A nanobody against a zinc finger CGNR domain-containing protein

The target is a zinc finger CGNR domain-containing protein from Mycobacteriaceae.

Target sequence: MSPTSTSSHSSEPLPILLANTVSIARGRVEDALADPSKVNGWVGTTGEQFALFPPPSSTEHIDESDAVRLVSLRDAVRRLAAEKTRDPRTLGQSPVTDVATATSILNASAALGSVWPELQWHGPEAFRRDVWADGTYVDALTTIIARQTMELMTSPQWDRLRPCLAPGCAYFFVKDHLRRQWCAAACGNRARVARHAQRHSTD

Starting nanobody, numbered sequentially along the chain: QVQLQESGGGLVQPGGSLRLSCAASGSNVIINVMGWYRQAPGKQRELVAAIFRRGSTYYADSVKGRFTISRDNAKNTVYLQMNSLKPEDTAVYYCTAASKEERRLYWGQGTQVTVSS

Computed backbone of the complex, before any changes:
Amino acid sequence: MSPTSTSSHSSEPLPILLANTVSIARGRVEDALADPSKVNGWVGTTGEQFALFPPPSSTEHIDESDAVRLVSLRDAVRRLAAEKTRDPRTLGQSPVTDVATATSILNASAALGSVWPELQWHGPEAFRRDVWADGTYVDALTTIIARQTMELMTSPQWDRLRPCLAPGCAYFFVKDHLRRQWCAAACGNRARVARHAQRHSTD
Amino acid sequence: QVQLQESGGGLVQPGGSLRLSCAASGSNVIINVMGWYRQAPGKQRELVAAIFRRGSTYYADSVKGRFTISRDNAKNTVYLQMNSLKPEDTAVYYCTAASKEERRLYWGQGTQVTVSS
């Protein structure tokens, strides 16, 4: 069965989607979580991918400490991904300087919210949701992502994690087949163009 | 064990109103979230409204402005005031409750709401 990756972000495990909120545009580091408004936007979109009970509401609000916790998890995931892959890239590096600190952040994040999975069996079908009974929606999502990060890091997929080494890319991706080398087709095109330029310049 | 008892369903004409109630009993645990799902024939259950013990609320887009959820924390009871009812609101309405201490989502037996002329 062939993988069905169809977009630059949506085909990756959620921890990798979180890690890929750091990008490079025209030589500058961009952060999709740079301020509380951007965090709220990302959380709103990402939350639609999960069957949470209850969903976030207009009376729910995010404060800056919730945003800081999610960003801290993102930075820890990027640090551990860089360690696992021996990432040679210099732009977009996580500010978390060591594995022990990143691991501590991941563990704290996984214990953060009052969140648990619930399976409901209705006839021949099963229905799953993540129930969050207290705290904030952002902390619930951070908790879910941290736990999924632990699952990813202890699975065969972790051995298939790669940094995208196309010029100007800061993303990670999980190699879903042996020939995949880039996070997206556009990155593959840039890499081919750069290799052509390099060969001609050394000739 | 938490038990949920719904009441207040029935038959009503379009434009009418109903008020559903659901009381949680059988345990001294704190009920952190209470809410209402509905299921129309041939459809999956959908969340209609939910309310946290702290007062935060959620409403499905299809019911915003017409339905109001409230709770009485001392009685562990949730209410759904349903105004301006439409035939599309016809469904079995299920009360639900969540306790972080028990890490469980509880369901009521359901109460029928029928909106018909």

All structures and effects on binding here are a model's predictions, presumably reasonable but not measured.

1. When Arg104 to Glu and Leu105 to Ile are introduced into CDR3 of the starting nanobody, the first parent sequence, predicted binding is greatly weakened. In the parent, Arg104 only grazes target Trp116, while Leu105 rests against target Phe53 and Glu118. The mutant cannot be placed reliably on the target, so no new contacts explain the loss. Neither mutation is kept.

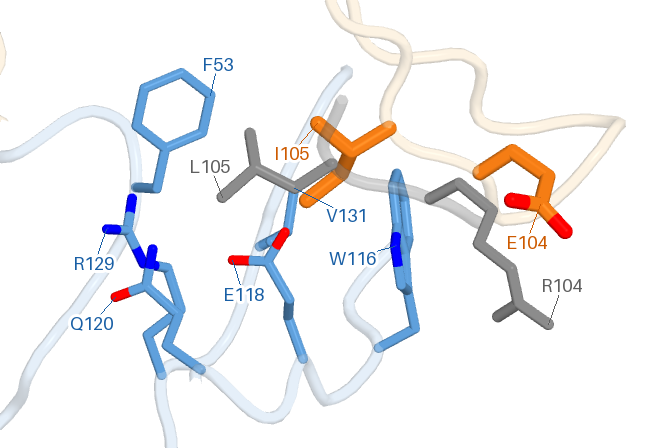
Leu105 to Ile and Arg104 to Glu, with old side chains gray, new ones orange, and target residues, including Phe53, Trp116 and Glu118, blue. Each close-up shows one of several predicted models, with close polar atoms joined by dashes; the discussion ignores those that don't recur across predictions.

2. The mutant with Asn32 to Tyr in CDR1 and Arg54 to Ser in CDR2 is predicted to be far less able to bind. Asn32 lies against target Ala133, and Arg54 forms salt bridges with target Glu60 and Asp134 and a hydrogen bond to the Gly135 backbone. Serine cannot supply those charge pairs, though the bulky tyrosine could also be responsible. No dependable binding geometry emerges, and the parent stands.

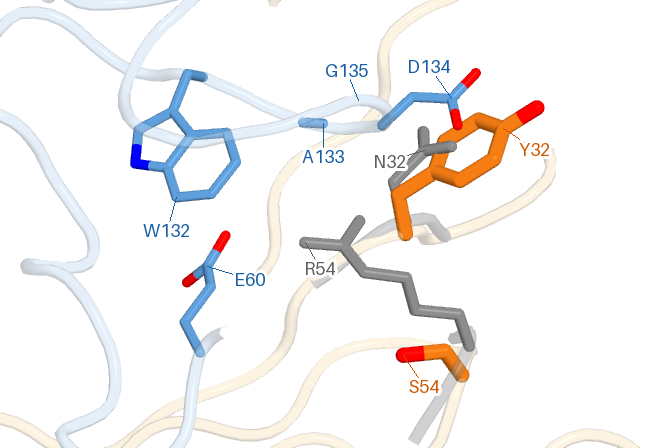
Asn32 to Tyr and Arg54 to Ser, with target Glu60, Ala133, Asp134 and Gly135.

3. Per the model, binding after Phe52 to Tyr in CDR2 and Arg104 to Lys in CDR3 falls sharply relative to the parent sequence. Phe52 sits against target Pro54, Trp132 and Ala133. Both mutations are conservative, one adding a hydroxyl and the other preserving a charge, yet the mutant's placement is uncertain and the cause unclear. It is discarded.

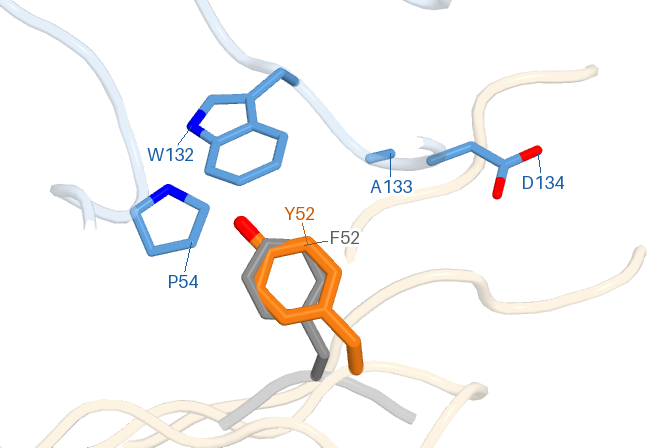
Phe52 to Tyr, with target Pro54, Trp132, Ala133 and Asp134.

4. For Asn32 to Gln in CDR1 with Leu105 to Arg in CDR3, the computed effect on binding is favorable. Gln32 touches target Ala133 as asparagine does. Arg105 preserves the packing against target Phe53 and Glu118 and adds a salt bridge to that glutamate, which plausibly outweighs repulsion from nearby target Arg129. The mutations are not tested separately, and both enter the parent sequence.

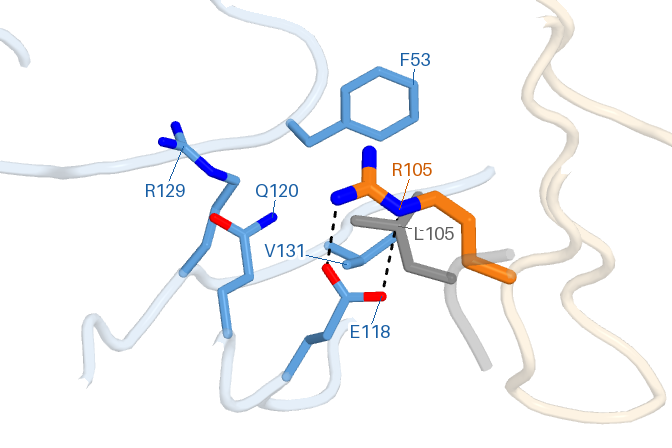
Leu105 to Arg, with target Phe53, Glu118 and Arg129.

5. Applied to the parent sequence, Phe52 to Gly in CDR2 and Lys100 to Tyr in CDR3 strongly disfavor predicted binding. Glycine removes the ring that meets target Pro54, Trp132 and Ala133. Lys100 touches target Ser114 and pairs with Asp134 through a charge that tyrosine lacks. Either loss could contribute, but the model finds no reliable complex, and the mutant is dropped.

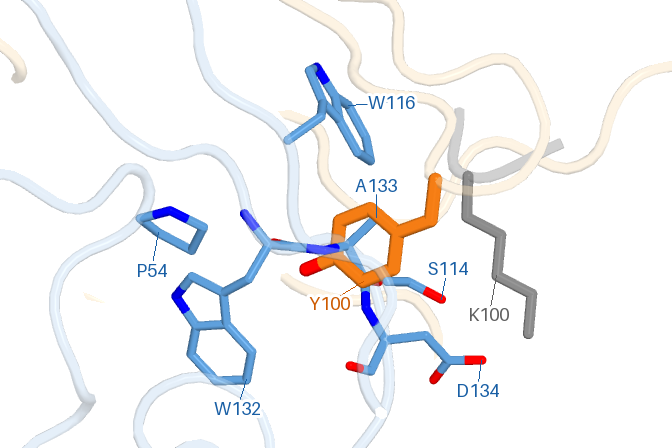
Lys100 to Tyr, overlaid on the parent's pose, with target Ser114, Trp116 and Asp134.

6. When Thr57 to Ser in CDR2 and Arg104 to Asn in CDR3 are introduced, modelled binding is much weaker, with no trustworthy placement. Thr57 merely brushes target Ser57, as Arg104 does target Trp116. Such marginal contacts do not account for the result. The parent sequence is retained.

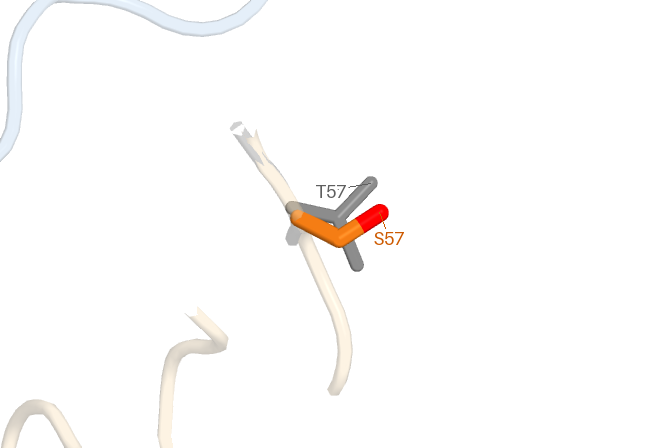
Thr57 to Ser, overlaid on the parent's pose, with no target residue near enough to draw.

7. The mutant with Asn28 to Thr in CDR1 and Phe52 to Arg in CDR2 is expected to be better able to bind, and becomes the parent sequence. Position 28 makes no lasting target contact before or after. Arg52 still lies against target Pro54 and Trp132 and now hydrogen-bonds to the backbone of Trp132 and Ala133. Arginine's long stem can pack while its tip donates hydrogen bonds, a likely but unisolated source of the gain. Elsewhere, binder Gln32 gains contact with target Asp134, and binder Arg54 loses its bond to target Gly135.

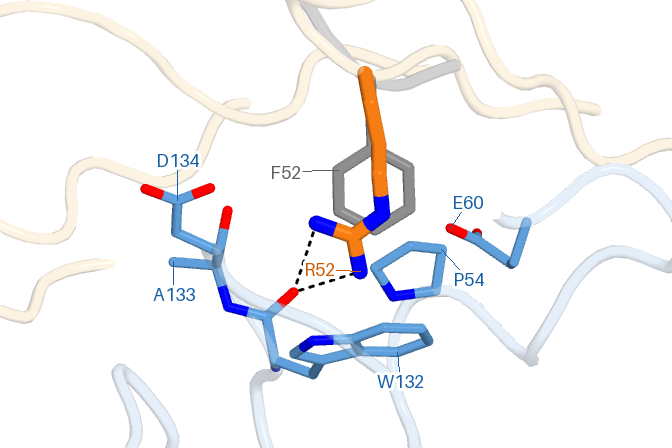
Phe52 to Arg, with target Pro54, Trp132 and Ala133.

8. Per the model, binding after Arg104 to Phe and Arg105 to Ile in CDR3 moves downward. Phe104 remains at the fringe of target Trp116. Ile105 contacts target Phe53 and Glu118 but forfeits the salt bridge, perhaps without enough packing in return. New contacts, from binder Gln44 to target Phe127 and binder Trp107 to target Glu118, do not compensate. The parent stands.

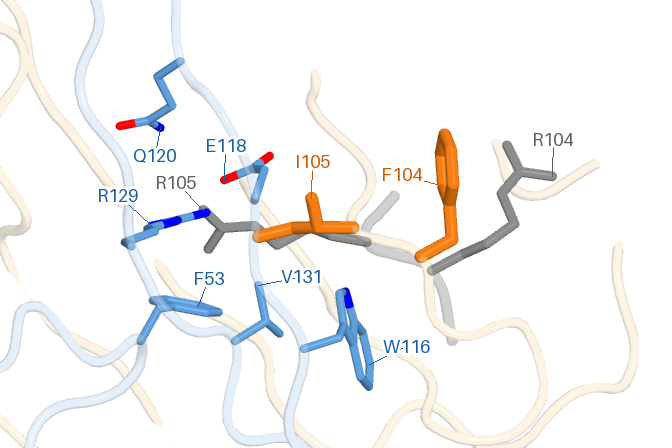
Arg105 to Ile and Arg104 to Phe, with target Phe53, Trp116 and Glu118.

9. For Tyr58 to Met in CDR2 with Arg103 to Tyr in CDR3, the predicted effect on binding is highly unfavorable. Tyr58 lies on target Pro55, and methionine reaches Pro54 and Ser57 as well. Tyr103 keeps the contact with target Trp116 and removes a positive charge near target Arg147. These apparently helpful changes leave the loss unexplained, and neither is kept.

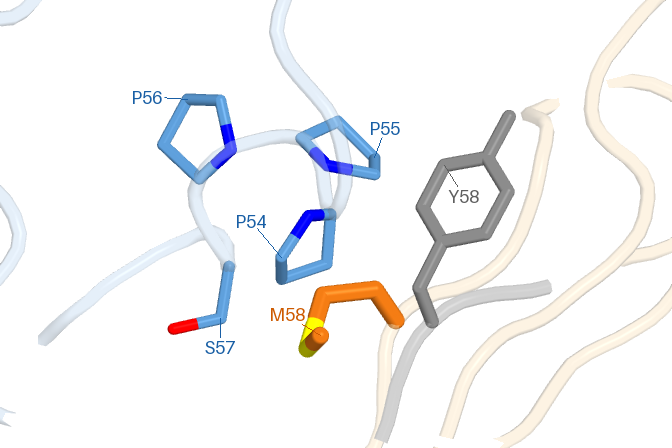
Tyr58 to Met, with target Pro54, Pro55, Pro56 and Ser57.

10. Applied to the parent sequence, Gln32 to Tyr in CDR1 and Arg52 to His in CDR2 heavily disfavor modelled binding. Tyr32 preserves the contacts with target Ala133 and Asp134. His52 retains a hydrogen bond to the target's Ala133 backbone but loses the one to Trp132, along with the packing against Pro54 and Trp132. Histidine may be too short to do arginine's work, though the tyrosine may share the blame. The mutant is set aside.

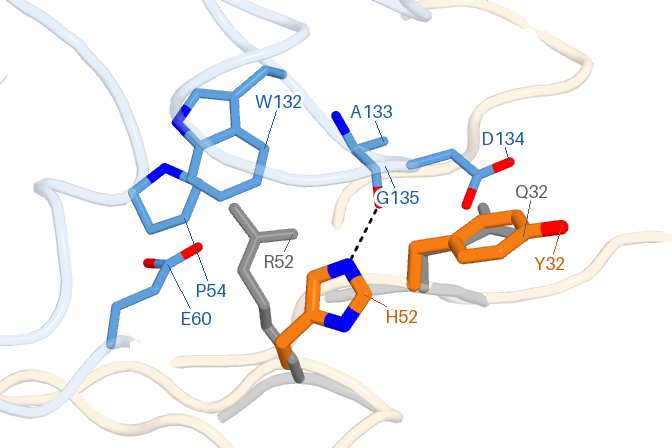
Arg52 to His and Gln32 to Tyr, with target Pro54, Trp132, Ala133 and Asp134.

11. When Ala98 to Val and Arg105 to Met are introduced into CDR3, predicted binding improves, and both join the parent sequence. Alanine scarcely reaches target Val131 and Ala133, whereas valine meets both, plus Phe53 and Trp116. Met105 gives up the salt bridge to target Glu118, removes the like charge near Arg129, and lies against Phe53 and Val131. Fuller coverage of this hydrophobic patch probably repays the lost charge pair. Binder Ala50 also reaches target Phe53, and framework Gln39 and Arg45 gain hydrogen bonds to target His122.

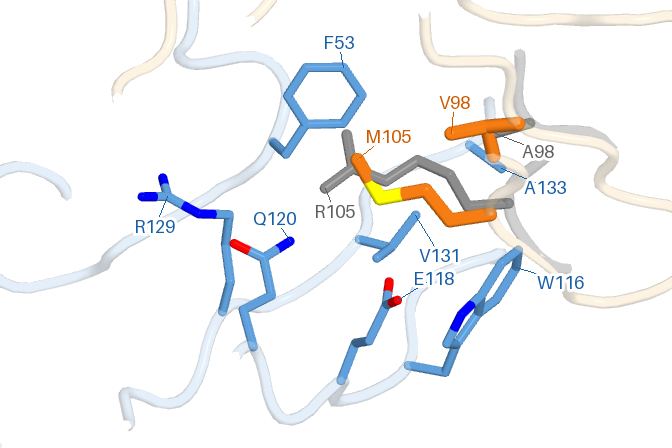
Arg105 to Met and Ala98 to Val, with target Phe53, Trp116, Val131 and Ala133.

12. The CDR3 mutant with Val98 to Ile and Arg103 to Met is predicted to be much less able to bind. Ile98 touches the same residues as valine, and Met103 stays on target Trp116. However, binder Val33 loses target Phe53 and the framework bonds to target His122 disappear, while binder Ala50 gains target Pro54. This suggests a shift in how the nanobody sits, which either mutation could cause. The parent is retained.

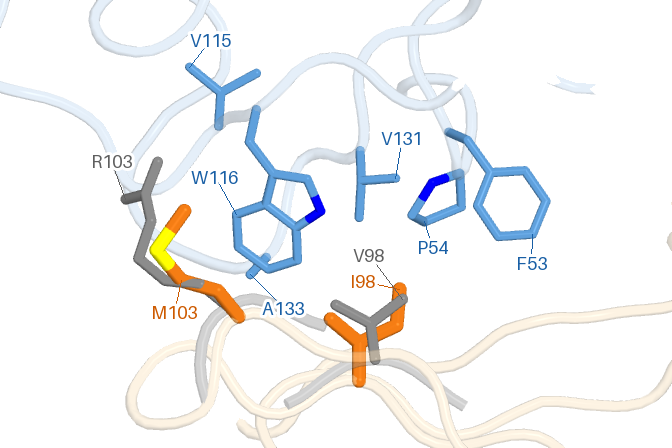
Val98 to Ile and Arg103 to Met, with target Phe53, Trp116 and Val131.

13. Per the model, binding after Lys100 to Leu and Arg104 to Met in CDR3 stays about level, and the parent sequence is unchanged. Leu100 keeps target Ser114 and exchanges the Asp134 salt bridge for contact with Ala133. Met104 only skims target Trp116, and binder Arg103 no longer lies close to target Arg147. Neither replaced charge appears essential in this setting.

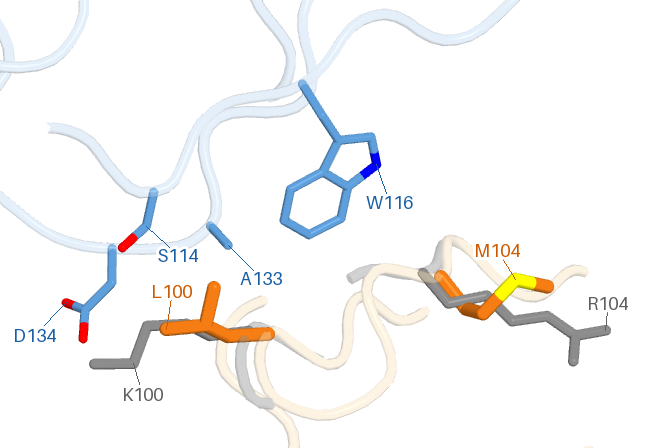
Lys100 to Leu and Arg104 to Met, with target Ser114, Trp116, Ala133 and Asp134.

14. For Ser99 to Val with Met105 to Leu in CDR3, the computed effect on binding is essentially null. Position 99 hardly meets target Trp116 in either form. Leucine covers target Phe53 and Val131 as methionine does, suggesting that either nonpolar chain serves here. The mutations are not carried forward.

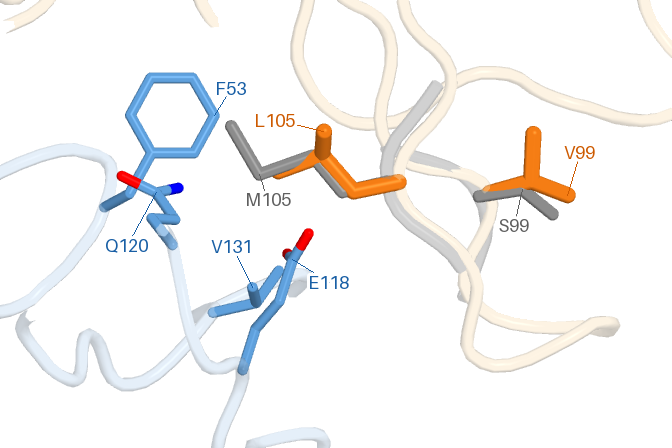
Met105 to Leu and Ser99 to Val, with target Phe53, Glu118 and Val131.

15. Applied to the parent sequence, Tyr58 to Phe in CDR2 and Val98 to Met in CDR3 strongly disfavor predicted binding. The ring on target Pro55 loses its hydroxyl, and a longer chain replaces the valine amid target Phe53, Trp116, Val131 and Ala133. Crowding is plausible, but with no reliable complex the cause stays open. Neither is kept.

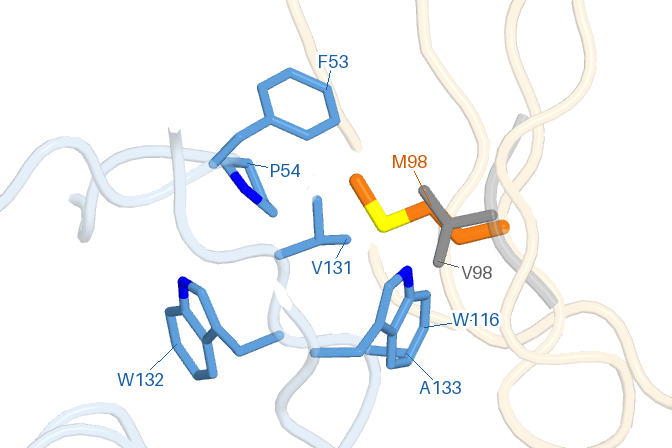
Val98 to Met, with target Phe53, Trp116, Val131 and Ala133.

The best design is mutant 11, predicted to bind far better than the start, with a confidently modelled interface. It carries Asn28 to Thr, Asn32 to Gln, Phe52 to Arg, Ala98 to Val and Leu105 to Met.

Final sequence: QVQLQESGGGLVQPGGSLRLSCAASGSTVIIQVMGWYRQAPGKQRELVAAIRRRGSTYYADSVKGRFTISRDNAKNTVYLQMNSLKPEDTAVYYCTAVSKEERRMYWGQGTQVTVSS

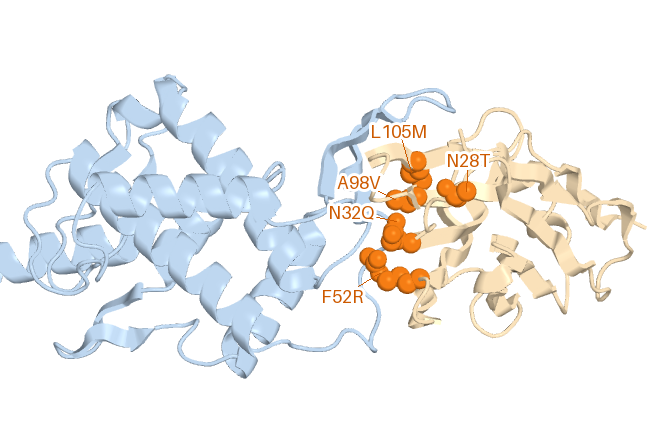
The final complex, with the target pale blue, the binder pale orange, and side chains that differ from the start as orange spheres.

The predictions favor a binder that surrounds target Phe53 with largely nonpolar side chains: Val33, Tyr37, Leu47, Ala50, Thr96, a compact valine at 98, and methionine or leucine at 105. They also favor arginine at binder position 52, which combines packing with hydrogen bonds to the target's Trp132 and Ala133 backbone. Around this core, binder Gln32 meets target Ala133 and Asp134, Tyr58 covers target Pro55, Arg103 lies on target Trp116, and polar framework residues bond to target His122. Leucine at binder position 100 and methionine at 104 are tolerated together.

The predictions disfavor binders with isoleucine or methionine at 98, isoleucine at 105, tyrosine at 32, glycine, histidine or tyrosine at 52, or the tested replacements of Tyr58 and Arg103. Each of these comes paired with a second mutation, so they are cautions rather than isolated effects.